# Reading an Antibody Interface on a DUF3081 Family Protein

What do you do with a tyrosine that sits in a loop, offering a broad aromatic face with a polar hydroxyl at its tip? That residue is the most distinctive feature of the site we study here, on a DUF3081 family protein from Marinobacterium. The binder is an antibody Fv, a heavy and a light variable domain.

Target sequence: MEHRFSVVSALKAFNRITQRGEKGAEGHVLDGVTARAEYDGYTVSMTDGRVTLYIYFHNKYKFDFERSADLDRFMETLERLSE

Starting binder, heavy then light chain: VH: EVQLVESGGGLIQPGGSLRLSCVVSGFTVSKYLMSWIRQAPGKGLEWVSVILTEGETDYADSVKGRFTISRDSSQNTLYLQMNSLRAEDTAVYYCARFTFTDSAWGQGTLVTVSS VL: DIQMTQSPSPLSASVGDRVTITCQASQDILAFLNWYQQKPGKAPKLLIHDAHRLQAGVPSRFSGSGSGTDFTFTISSLQPEDIATYYCQQYFSIPRTFGGGTKVEIK

The predicted pose of the binder on its target:
């Protein structure tokens, strides 16, 4: 399966996690992904502990990861959560 | 405790200029999305301008080229420079801090543009 | 900019009535929607964020629902202190645009 990154799709996953996920100290957790709204009022983040995605402002984003295999696994999880 | 206090409103003739100030406390003005929102008498809320944490700005079409949002972190103050004022700019002007889960507003300052 | 359309405006209801206000976005905004209450002479007060989540201290008679483009705000049993104008606001994109408002009056 090919990964297709879309900021809109990632925001759907974020919304799913905040709507259905378990609330914790740092945000909501669903399927091993923690979703957090940053205090600046327009940045959100999602992390599985190995990969972190920051969505900064329309069409801007940043991934923080060490291994491409971790990124691939993370992207698969986000795609599933966006459905 | 978060507080926002607007000042600088008043009566001005069309074509005139005013600078609104919003002194904030309980947070650092440059670390949050900050906005100016206005409300004409008896009308709804209208966003006017926004400044992002990295300094990017945007404006409603009705004020582009006439209004400038800025901030001064050393004074913890948000500004709205309003030039070439028109009667339709008459409104209460609010400064606001928006997060994803909350909003904080000032009490507003009235700007009246009338001959 | 995303346009937000509210209805009805205005709205008259009796104490104890169920009041429903709707808000429609010009594009899909997921659940990035706020509801505000504004009383005369006051700044708006945030009641609901994330389309359905009540702010702390907000009475349970207030609720919100919806996602995508169509959203609903409900007061289950209107109280005299609920006389106000209610606004939706999207925060899917910047600028965070408002609906036109719904003035709720007791009659």
């Amino acid at each position: 399966m090919e990964h297709r990154f879309s900021v809109v799709s990632a925001l759907k996953a974020f919304n799913r996690i905040t709507q259905r996920g378990e609330k914790g100290a740092e945000g909501h957790v669903l399927d091993g992904v923690t979703a957090r709204a940053e205090y600046d009022g327009y940045t959100v983040s999602m992390t599985d502990g190995r990969v972190t995605l920051y969505i900064y402002f329309h069409n801007k984003y940043k991934f923080d990861f060490e291994r491409s295999a971790d990124l691939d696994r993370f992207m698969e999880t986000l795609e599933r959560l966006s459905e | 405790e978060v507080q926002l206090v607007e000042s600088g409103g008043g009566l001005i003739q069309p074509g005139g200029s005013l600078r609104l100030s919003c002194v904030v406390s309980g947070f650092t003005v440059s670390k949050y999305l900050m906005s100016w929102i206005r409300q004409a008498p008896g009308k709804g809320l209208e966003w006017v301008s926004v400044i992002l944490t990295e300094g990017e700005t945007d404006y409603a079409d009705s004020v582009k080229g006439r209004f400038t949002i800025s901030r001064d972190s050393s004074q913890n103050t948000l500004y709205l420079q309003m030039n070439s004022l028109r009667a339709e700019d008459t409104a209460v002007y609010y400064c606001a801090r928006f997060t994803f889960t909350d909003s904080a507003w000032g009490q507003g300052t009235l700007v009246t543009v009338s001959s | 900019d995303i346009q937000m359309t509210q209805s009805p405006s205005p709205l008259s209801a009796s104490v104890g009535d169920r009041v429903t206000i709707t808000c429609q976005a010009s594009q899909d905004i997921l659940a990035f929607l706020n509801w505000y209450q504004q009383k005369p002479g006051k700044a708006p007060k945030l009641l609901i964020h994330d389309a359905h989540r009540l702010q702390a201290g907000v009475p349970s008679r207030f609720s919100g629902s919806g996602s995508g483009t169509d959203f609903t705000f409900t007061i289950s049993s209107l109280q005299p202190e609920d006389i106000a104008t209610y606004y939706c606001q999207q925060y899917f994109s910047i600028p965070r645009t408002f609906g036109g408002g719904t003035k709720v009056e007791i009659k």

Throughout, H: marks the binder's heavy chain and L: its light chain; residues without a prefix belong to the target. Numbers simply run along each chain as shown, not by an antibody numbering scheme.

The tyrosine is the target's Y42. In the starting design, H:L33, H:L52, H:F100 and L:I94 all lie against it, while H:T53 hydrogen-bonds to it. Nearby, H:Y32 covers Y39, and L:R96 reaches the backbone of G41. The light chain also covers a helical patch: L:L30 and L:F92 meet L11, L:F32 meets F14, and L:D50 bonds to Q19.

One caution first: the structures are modelled, and every verdict on binding rests on computed scores, not on laboratory measurements. Each mutant is compared with the incumbent, the best design so far.

## 1. Heavy-chain position 56

I'm tempted to drop H:E56->D from the panel. Would that mean missing a better predicted binder? H:E56 sits in the second heavy loop (CDR-H2), where it only grazes F57.

Result: No, it is predicted to bind about the same, and the incumbent stays. The aspartate now lightly touches K60 instead. Both side chains are acidic, so the substitution probably changes little because the negative charge survives.

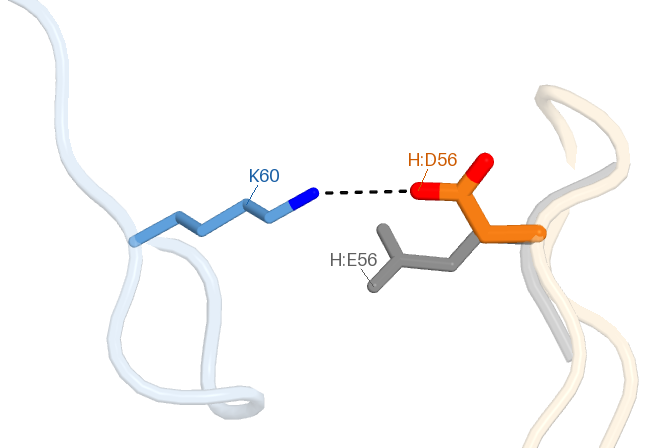
The H:E56->D substitution near the target's K60, with the old side chain gray, the new one orange, the target's residues blue, and the old binder laid onto the new pose. Only one of the repeated predictions is pictured each time, with dashes for its possible hydrogen bonds; only those that persist from model to model count as bonds in the text.

## 2. Three positions across both chains

Does H:L52->F + H:F100->M + L:R53->A do anything to predicted binding at all? H:L52, in CDR-H2, rests on Y42 and F57. H:F100, in the third heavy loop (CDR-H3), fills a pocket lined by A37, G41, Y42, T43 and V44. L:R53, in the second light loop (CDR-L2), uses its side chain to hydrogen-bond to the backbone of T18.

Result: Yes, it weakens it, by a plain margin in the prediction, so all three are set aside. The model gives no trustworthy placement for the new side chains. Alanine cannot replace arginine's side-chain hydrogen bond, which may contribute, but the three substitutions arrive together and the loss can't be divided among them.

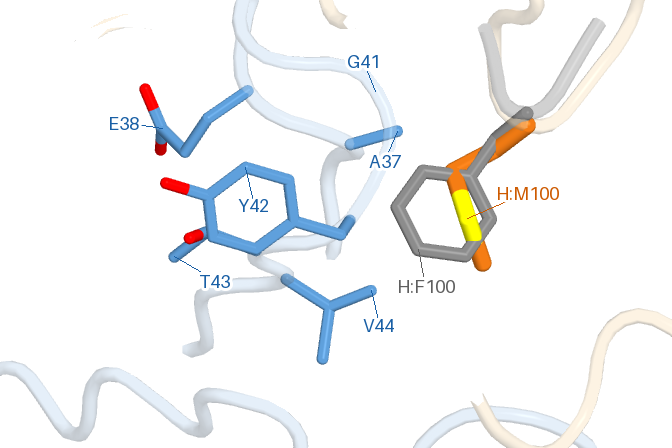
The H:F100->M substitution beside the target's A37, G41, Y42 and V44.

## 3. Light-chain position 93

What's the verdict on L:S93->H? This serine belongs to the third light loop (CDR-L3) and has no lasting contact with the target.

Result: Neutral. Predicted binding is about unchanged, and the incumbent stays. The histidine merely brushes N59, while elsewhere H:E56 picks up a salt bridge with K60. A likely reading is that this position lies too far out on the rim for its side chain to matter much.

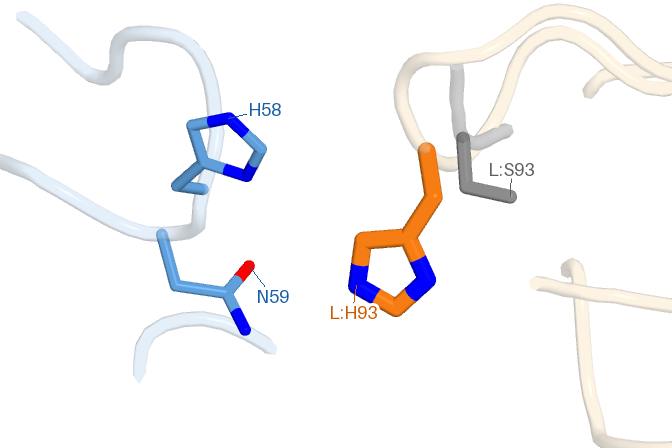
The L:S93->H substitution near the target's H58 and N59.

## 4. Light-chain position 96

I'm tempted to drop L:R96->P from the panel. Would that mean missing a better predicted binder? L:R96, also in CDR-L3, sends its side chain to hydrogen-bond with the backbone of G41, right beside Y42.

Result: No, drop it; predicted binding declines by a large margin. The incumbent keeps its arginine. No reliable position emerges for the proline, but its side chain has nothing to hydrogen-bond with, so losing the link to G41 is a probable part of the cost.

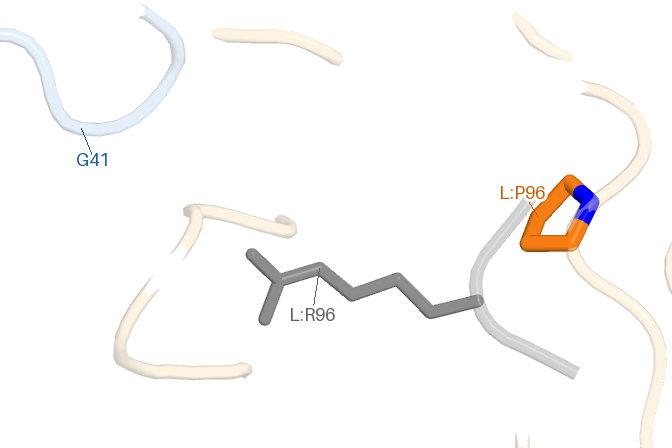
The L:R96->P substitution beside the target's G41.

## 5. Heavy-chain position 100

Does H:F100->Y do anything to predicted binding at all? We return to the CDR-H3 phenylalanine in its pocket of A37, G41, Y42, T43 and V44, this time changing it alone.

Result: Not really; the prediction is neutral, and the phenylalanine stays in the incumbent. The tyrosine still lies against A37, G41, Y42 and V44, though the contact with T43 goes, as does the backbone hydrogen bond from H:T53 to Y42. Tyrosine keeps the aromatic ring, which probably explains why the pocket accepts it.

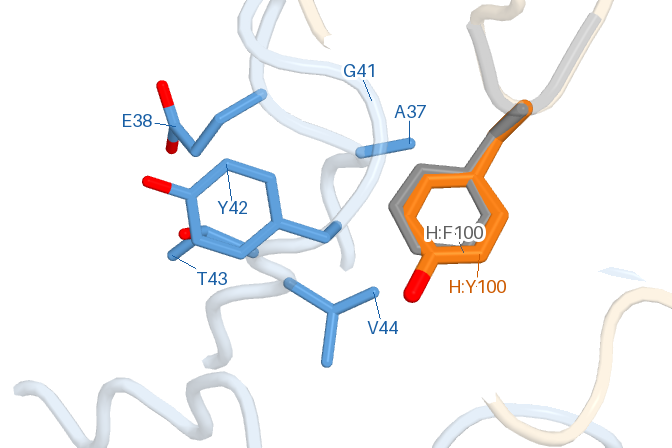
The H:F100->Y substitution beside the target's A37, G41, Y42 and V44.

## 6. Light-chain position 31

What's the verdict on L:A31->T? L:A31 sits in the first light loop (CDR-L1), above the target's helical patch. Its backbone hydrogen-bonds to N15, while its small side chain adds little.

Result: Favourable: predicted binding improves by a large margin. The mutant becomes the new incumbent, and L:T31 is carried forward. The threonine hydrogen-bonds to both N15 and Q19 and also rests against Q19. Threonine brings a hydroxyl and a methyl that alanine's side chain can't match, so it plausibly suits this polar stretch of helix on both counts.

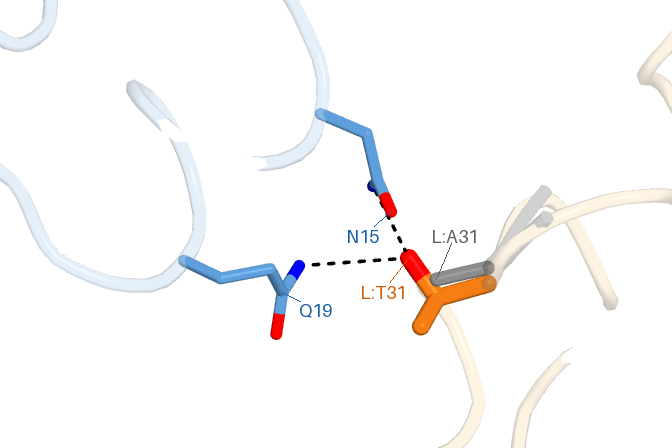
The L:A31->T substitution beside the target's N15 and Q19.

## 7. Heavy-chain position 99

I'm tempted to drop H:T99->H from the panel. Would that mean missing a better predicted binder? H:T99 is next to H:F100 in CDR-H3, skimming Y39 and G41.

Result: No, drop it; predicted binding falls by a large margin, and the incumbent keeps its threonine. The histidine's placement is too uncertain to interpret. Histidine is considerably bulkier than threonine, so crowding beside the pocket residue is a possible cause, but the contacts can't confirm it.

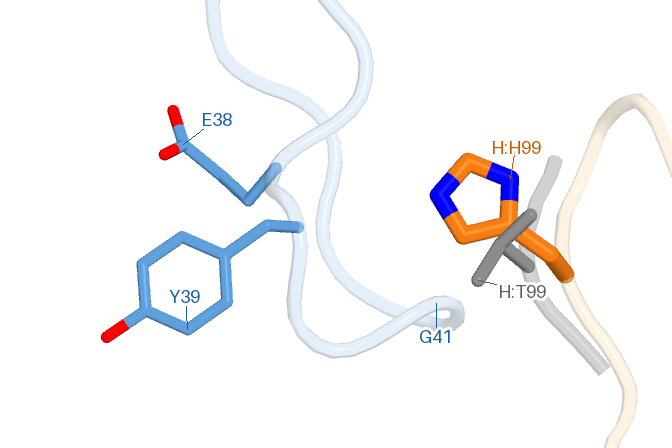
The H:T99->H substitution near the target's Y39 and G41.

## 8. Three positions along the heavy chain

Does H:K31->N + H:E54->I + H:F100->N do anything to predicted binding at all? H:K31, in the first heavy loop (CDR-H1), lightly touches D40. H:E54, in CDR-H2, does the same to Y42. H:F100 is the pocket residue we already know, set among A37, G41, Y42, T43 and V44.

Result: Yes, it weakens it, and the predicted loss is large. None of the three goes forward. The new side chains have no dependable modelled positions. Asparagine is polar and lacks an aromatic ring, a poor match for the pocket on general grounds, yet the trial can't tell us how much each substitution contributes.

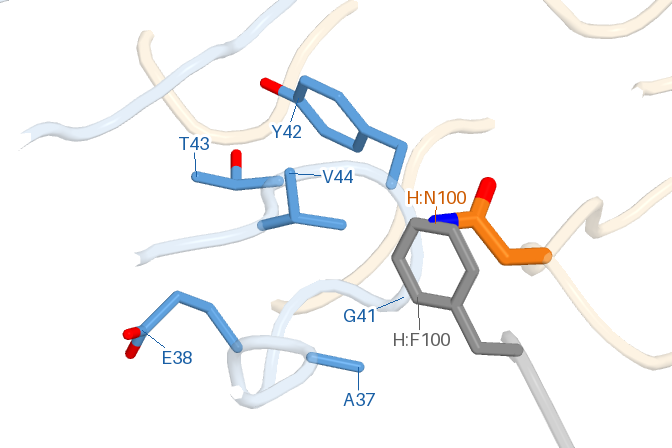
The H:F100->N substitution beside the target's A37, G41, Y42 and V44.

## 9. Three positions, two chains

What's the verdict on H:L33->Y + H:E56->Y + L:F32->H? H:L33, in CDR-H1, pairs backbone to backbone with D40 and lies against Y42. H:E56 now rests on F57 and forms a salt bridge with K60. L:F32, in CDR-L1, covers F14.

Result: Unfavourable, with much weaker predicted binding, so the incumbent is unchanged. H:Y33 keeps both of its predecessor's contacts. H:Y56 covers F57 and H58 and hydrogen-bonds to H58, but the salt bridge is gone. L:H32 trades its cover of F14 for a hydrogen bond to N15. Elsewhere, H:T53 loses its backbone bond to Y42, and L:D50 and L:H52 lose theirs to Q19. The combination hides which change does the damage.

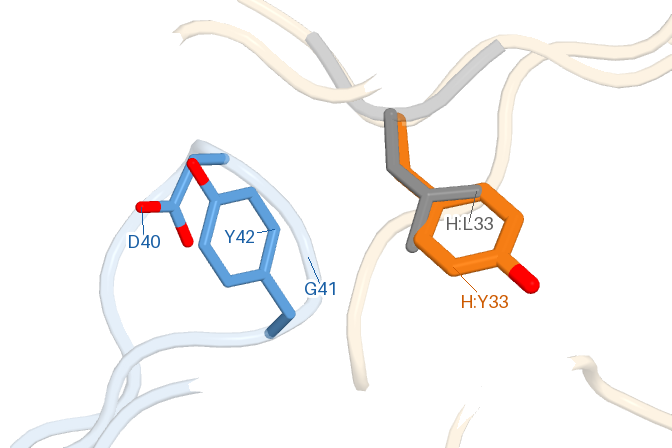
The H:L33->Y substitution beside the target's D40, G41 and Y42.

## 10. Light-chain position 52

I'm tempted to drop L:H52->S from the panel. Would that mean missing a better predicted binder? L:H52, in CDR-L2, hydrogen-bonds to Q19, the same glutamine that L:D50 and L:T31 engage.

Result: No, drop it; predicted binding declines plainly, and the histidine stays. The serine finds no stable partner on the target, and L:D50 lets go of Q19 as well. Serine is much shorter than histidine, so it probably can't reach as far.

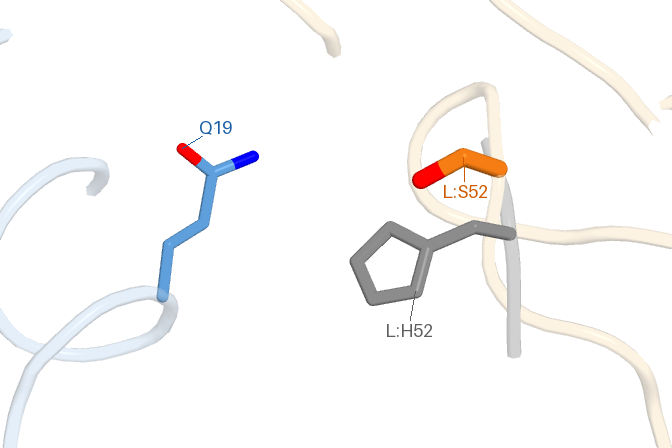
The L:H52->S substitution beside the target's Q19.

## 11. Heavy-chain position 32

Does H:Y32->W do anything to predicted binding at all? H:Y32, in CDR-H1, lies against Y39, one aromatic ring facing another residue of the same kind.

Result: Yes, it weakens it, by a large predicted margin. The incumbent keeps its tyrosine. Oddly, the tryptophan still covers Y39 and adds D40, so the listed contacts don't explain the drop. Tryptophan's greater bulk may strain the surroundings, but that is only an inference.

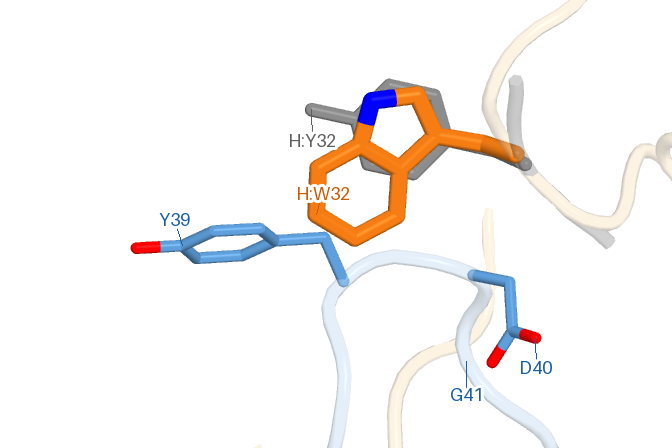
The H:Y32->W substitution beside the target's Y39, D40 and G41.

## 12. Heavy-chain position 32, again

What's the verdict on H:Y32->V? The incumbent's tyrosine still rests on Y39. What happens when the ring is removed altogether?

Result: Favourable: predicted binding improves, and H:V32 joins L:T31 in the new incumbent. The valine touches Y39 and D40, just as the tryptophan does. Now, however, H:R97 hydrogen-bonds to Y39 and H:T99 settles against it. A smaller side chain plausibly leaves the third heavy loop more room, which would also fit the tryptophan result.

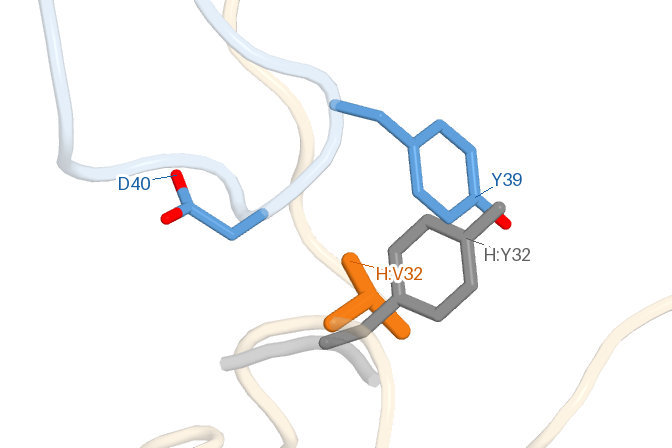
The H:Y32->V substitution beside the target's Y39 and D40.

## 13. Heavy-chain position 56, revisited

I'm tempted to drop H:E56->L from the panel. Would that mean missing a better predicted binder? In the current incumbent, H:E56 lies against F57.

Result: No, drop it; predicted binding declines plainly, and the glutamate stays. The leucine covers F57 just as its predecessor does, so that contact isn't the issue. What disappears is a negative charge in the neighbourhood of the positively charged K60, a likely reason for the loss.

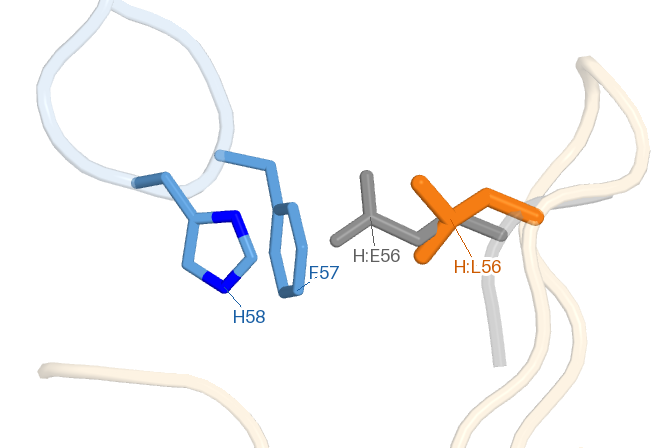
The H:E56->L substitution beside the target's F57 and H58.

## 14. Three positions in the third loops

Does H:S103->A + L:Y91->L + L:F92->Y do anything to predicted binding at all? H:S103, in CDR-H3, and L:Y91, in CDR-L3, have no steady contact with the target. L:F92, also in CDR-L3, covers L11 on the helical patch.

Result: Yes, the prediction is that it strengthens it, by a plain margin. All three substitutions are carried forward in the new incumbent. L:Y92 still covers L11, and the other two remain without target contacts. H:T99 moves from Y39 to G41, H:R97 loses its bond to Y39, and H:F100 loses T43. These contacts don't account for the gain, and no single substitution can claim it.

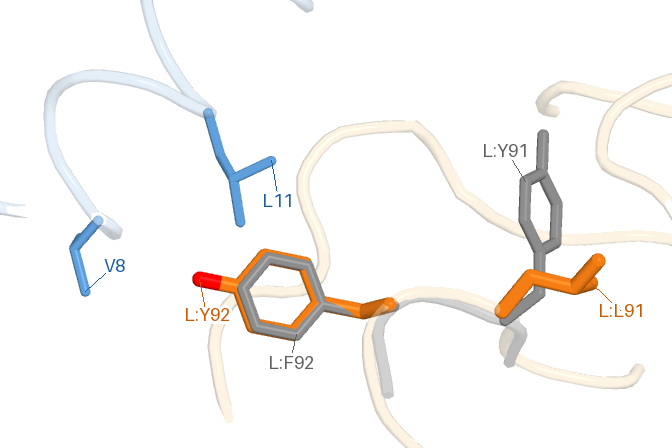
The L:Y91->L and L:F92->Y substitutions near the target's V8 and L11.

## 15. Three positions, including light-chain 31

What's the verdict on H:E54->D + H:T101->S + L:T31->S? H:E54 skims Y42, and H:T101, in CDR-H3, makes no steady contact. L:T31 holds N15 and Q19 by hydrogen bonds and rests on Q19.

Result: Unfavourable, with much weaker predicted binding; the incumbent stands. The whole binder shifts on the target. H:D54 forms a salt bridge with R67, H:S101 contacts nothing steadily, and L:S31 just grazes Y61. H:V32 leaves Y39, and H:F100 leaves G41 and Y42. Serine retains a hydroxyl but lacks threonine's methyl; whether that matters here is unclear, since three substitutions come together.

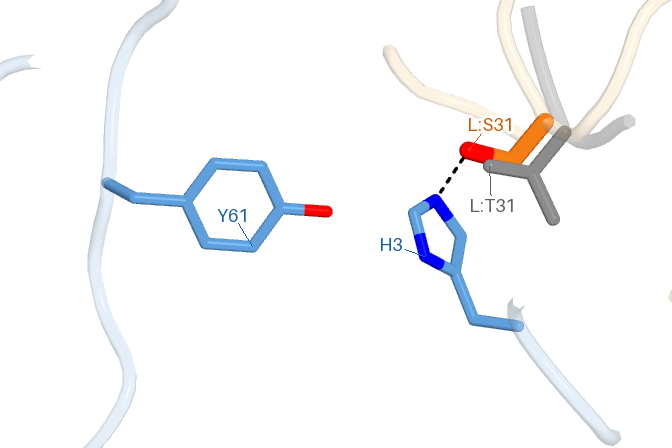
The L:T31->S substitution near the target's H3 and Y61, with the old binder laid onto the new pose.

## 16. Heavy-chain position 98

I'm tempted to drop H:F98->H from the panel. Would that mean missing a better predicted binder? H:F98 opens the tip of CDR-H3 and comes only fleetingly near G41.

Result: No, it is predicted to bind about the same, so the phenylalanine stays. The histidine has the same faint contact with G41. With so little touching the target here, the side chain's identity probably matters less than it does at H:F100.

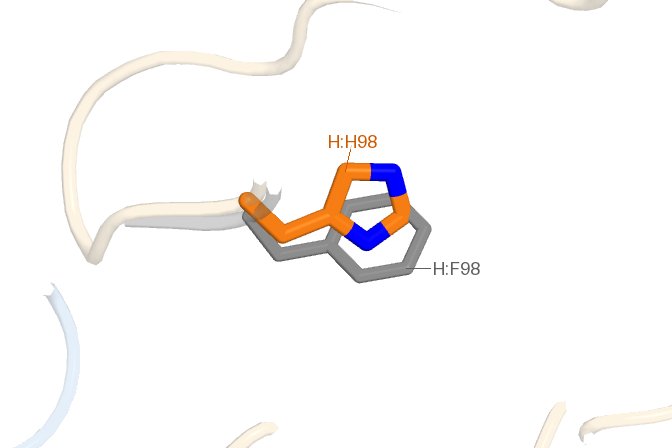
The H:F98->H substitution, with no target residue close enough to be drawn.

## The design that remains

The best design is the incumbent from the fourteenth trial. It carries L:T31, H:V32, H:A103, L:L91 and L:Y92, and is predicted to bind far better than the starting design.

Final binder, heavy then light chain: VH: EVQLVESGGGLIQPGGSLRLSCVVSGFTVSKVLMSWIRQAPGKGLEWVSVILTEGETDYADSVKGRFTISRDSSQNTLYLQMNSLRAEDTAVYYCARFTFTDAAWGQGTLVTVSS VL: DIQMTQSPSPLSASVGDRVTITCQASQDILTFLNWYQQKPGKAPKLLIHDAHRLQAGVPSRFSGSGSGTDFTFTISSLQPEDIATYYCQQLYSIPRTFGGGTKVEIK

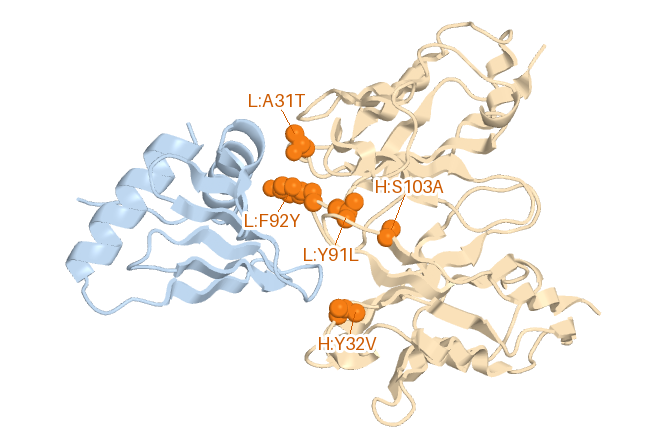
The whole final complex, with the target pale blue, the binder pale orange, and side chains that differ from the start shown as orange spheres.

## What this target wants from a binder

The predictions favor an aromatic side chain at H:100, in the pocket beside Y42. Phenylalanine and tyrosine score alike there; methionine and asparagine appear only in losing combinations, so the case against them is suggestive. Around that pocket, H:L33, H:L52 and H:T53 hold Y42 in the final model, though none is tested alone.

At H:32, facing Y39, compact valine is favored over tyrosine, and bulky tryptophan is best avoided. At H:99, histidine is a poor choice. At H:56, near F57 and K60, keep an acid: aspartate matches glutamate, while leucine costs binding in the prediction.

On the light chain, L:96 wants a side chain able to hydrogen-bond to G41's backbone, as arginine does, and not proline. Over the helix, polar side chains suit N15 and Q19: threonine at L:31 and histidine at L:52, with serine clearly weaker at L:52 and doubtful at L:31. L:D50 and L:R53 add polar links to Q19 and T18, though their individual worth remains unproven. Positions L:93 and H:98 appear tolerant, so they are reasonable places for changes made for other reasons.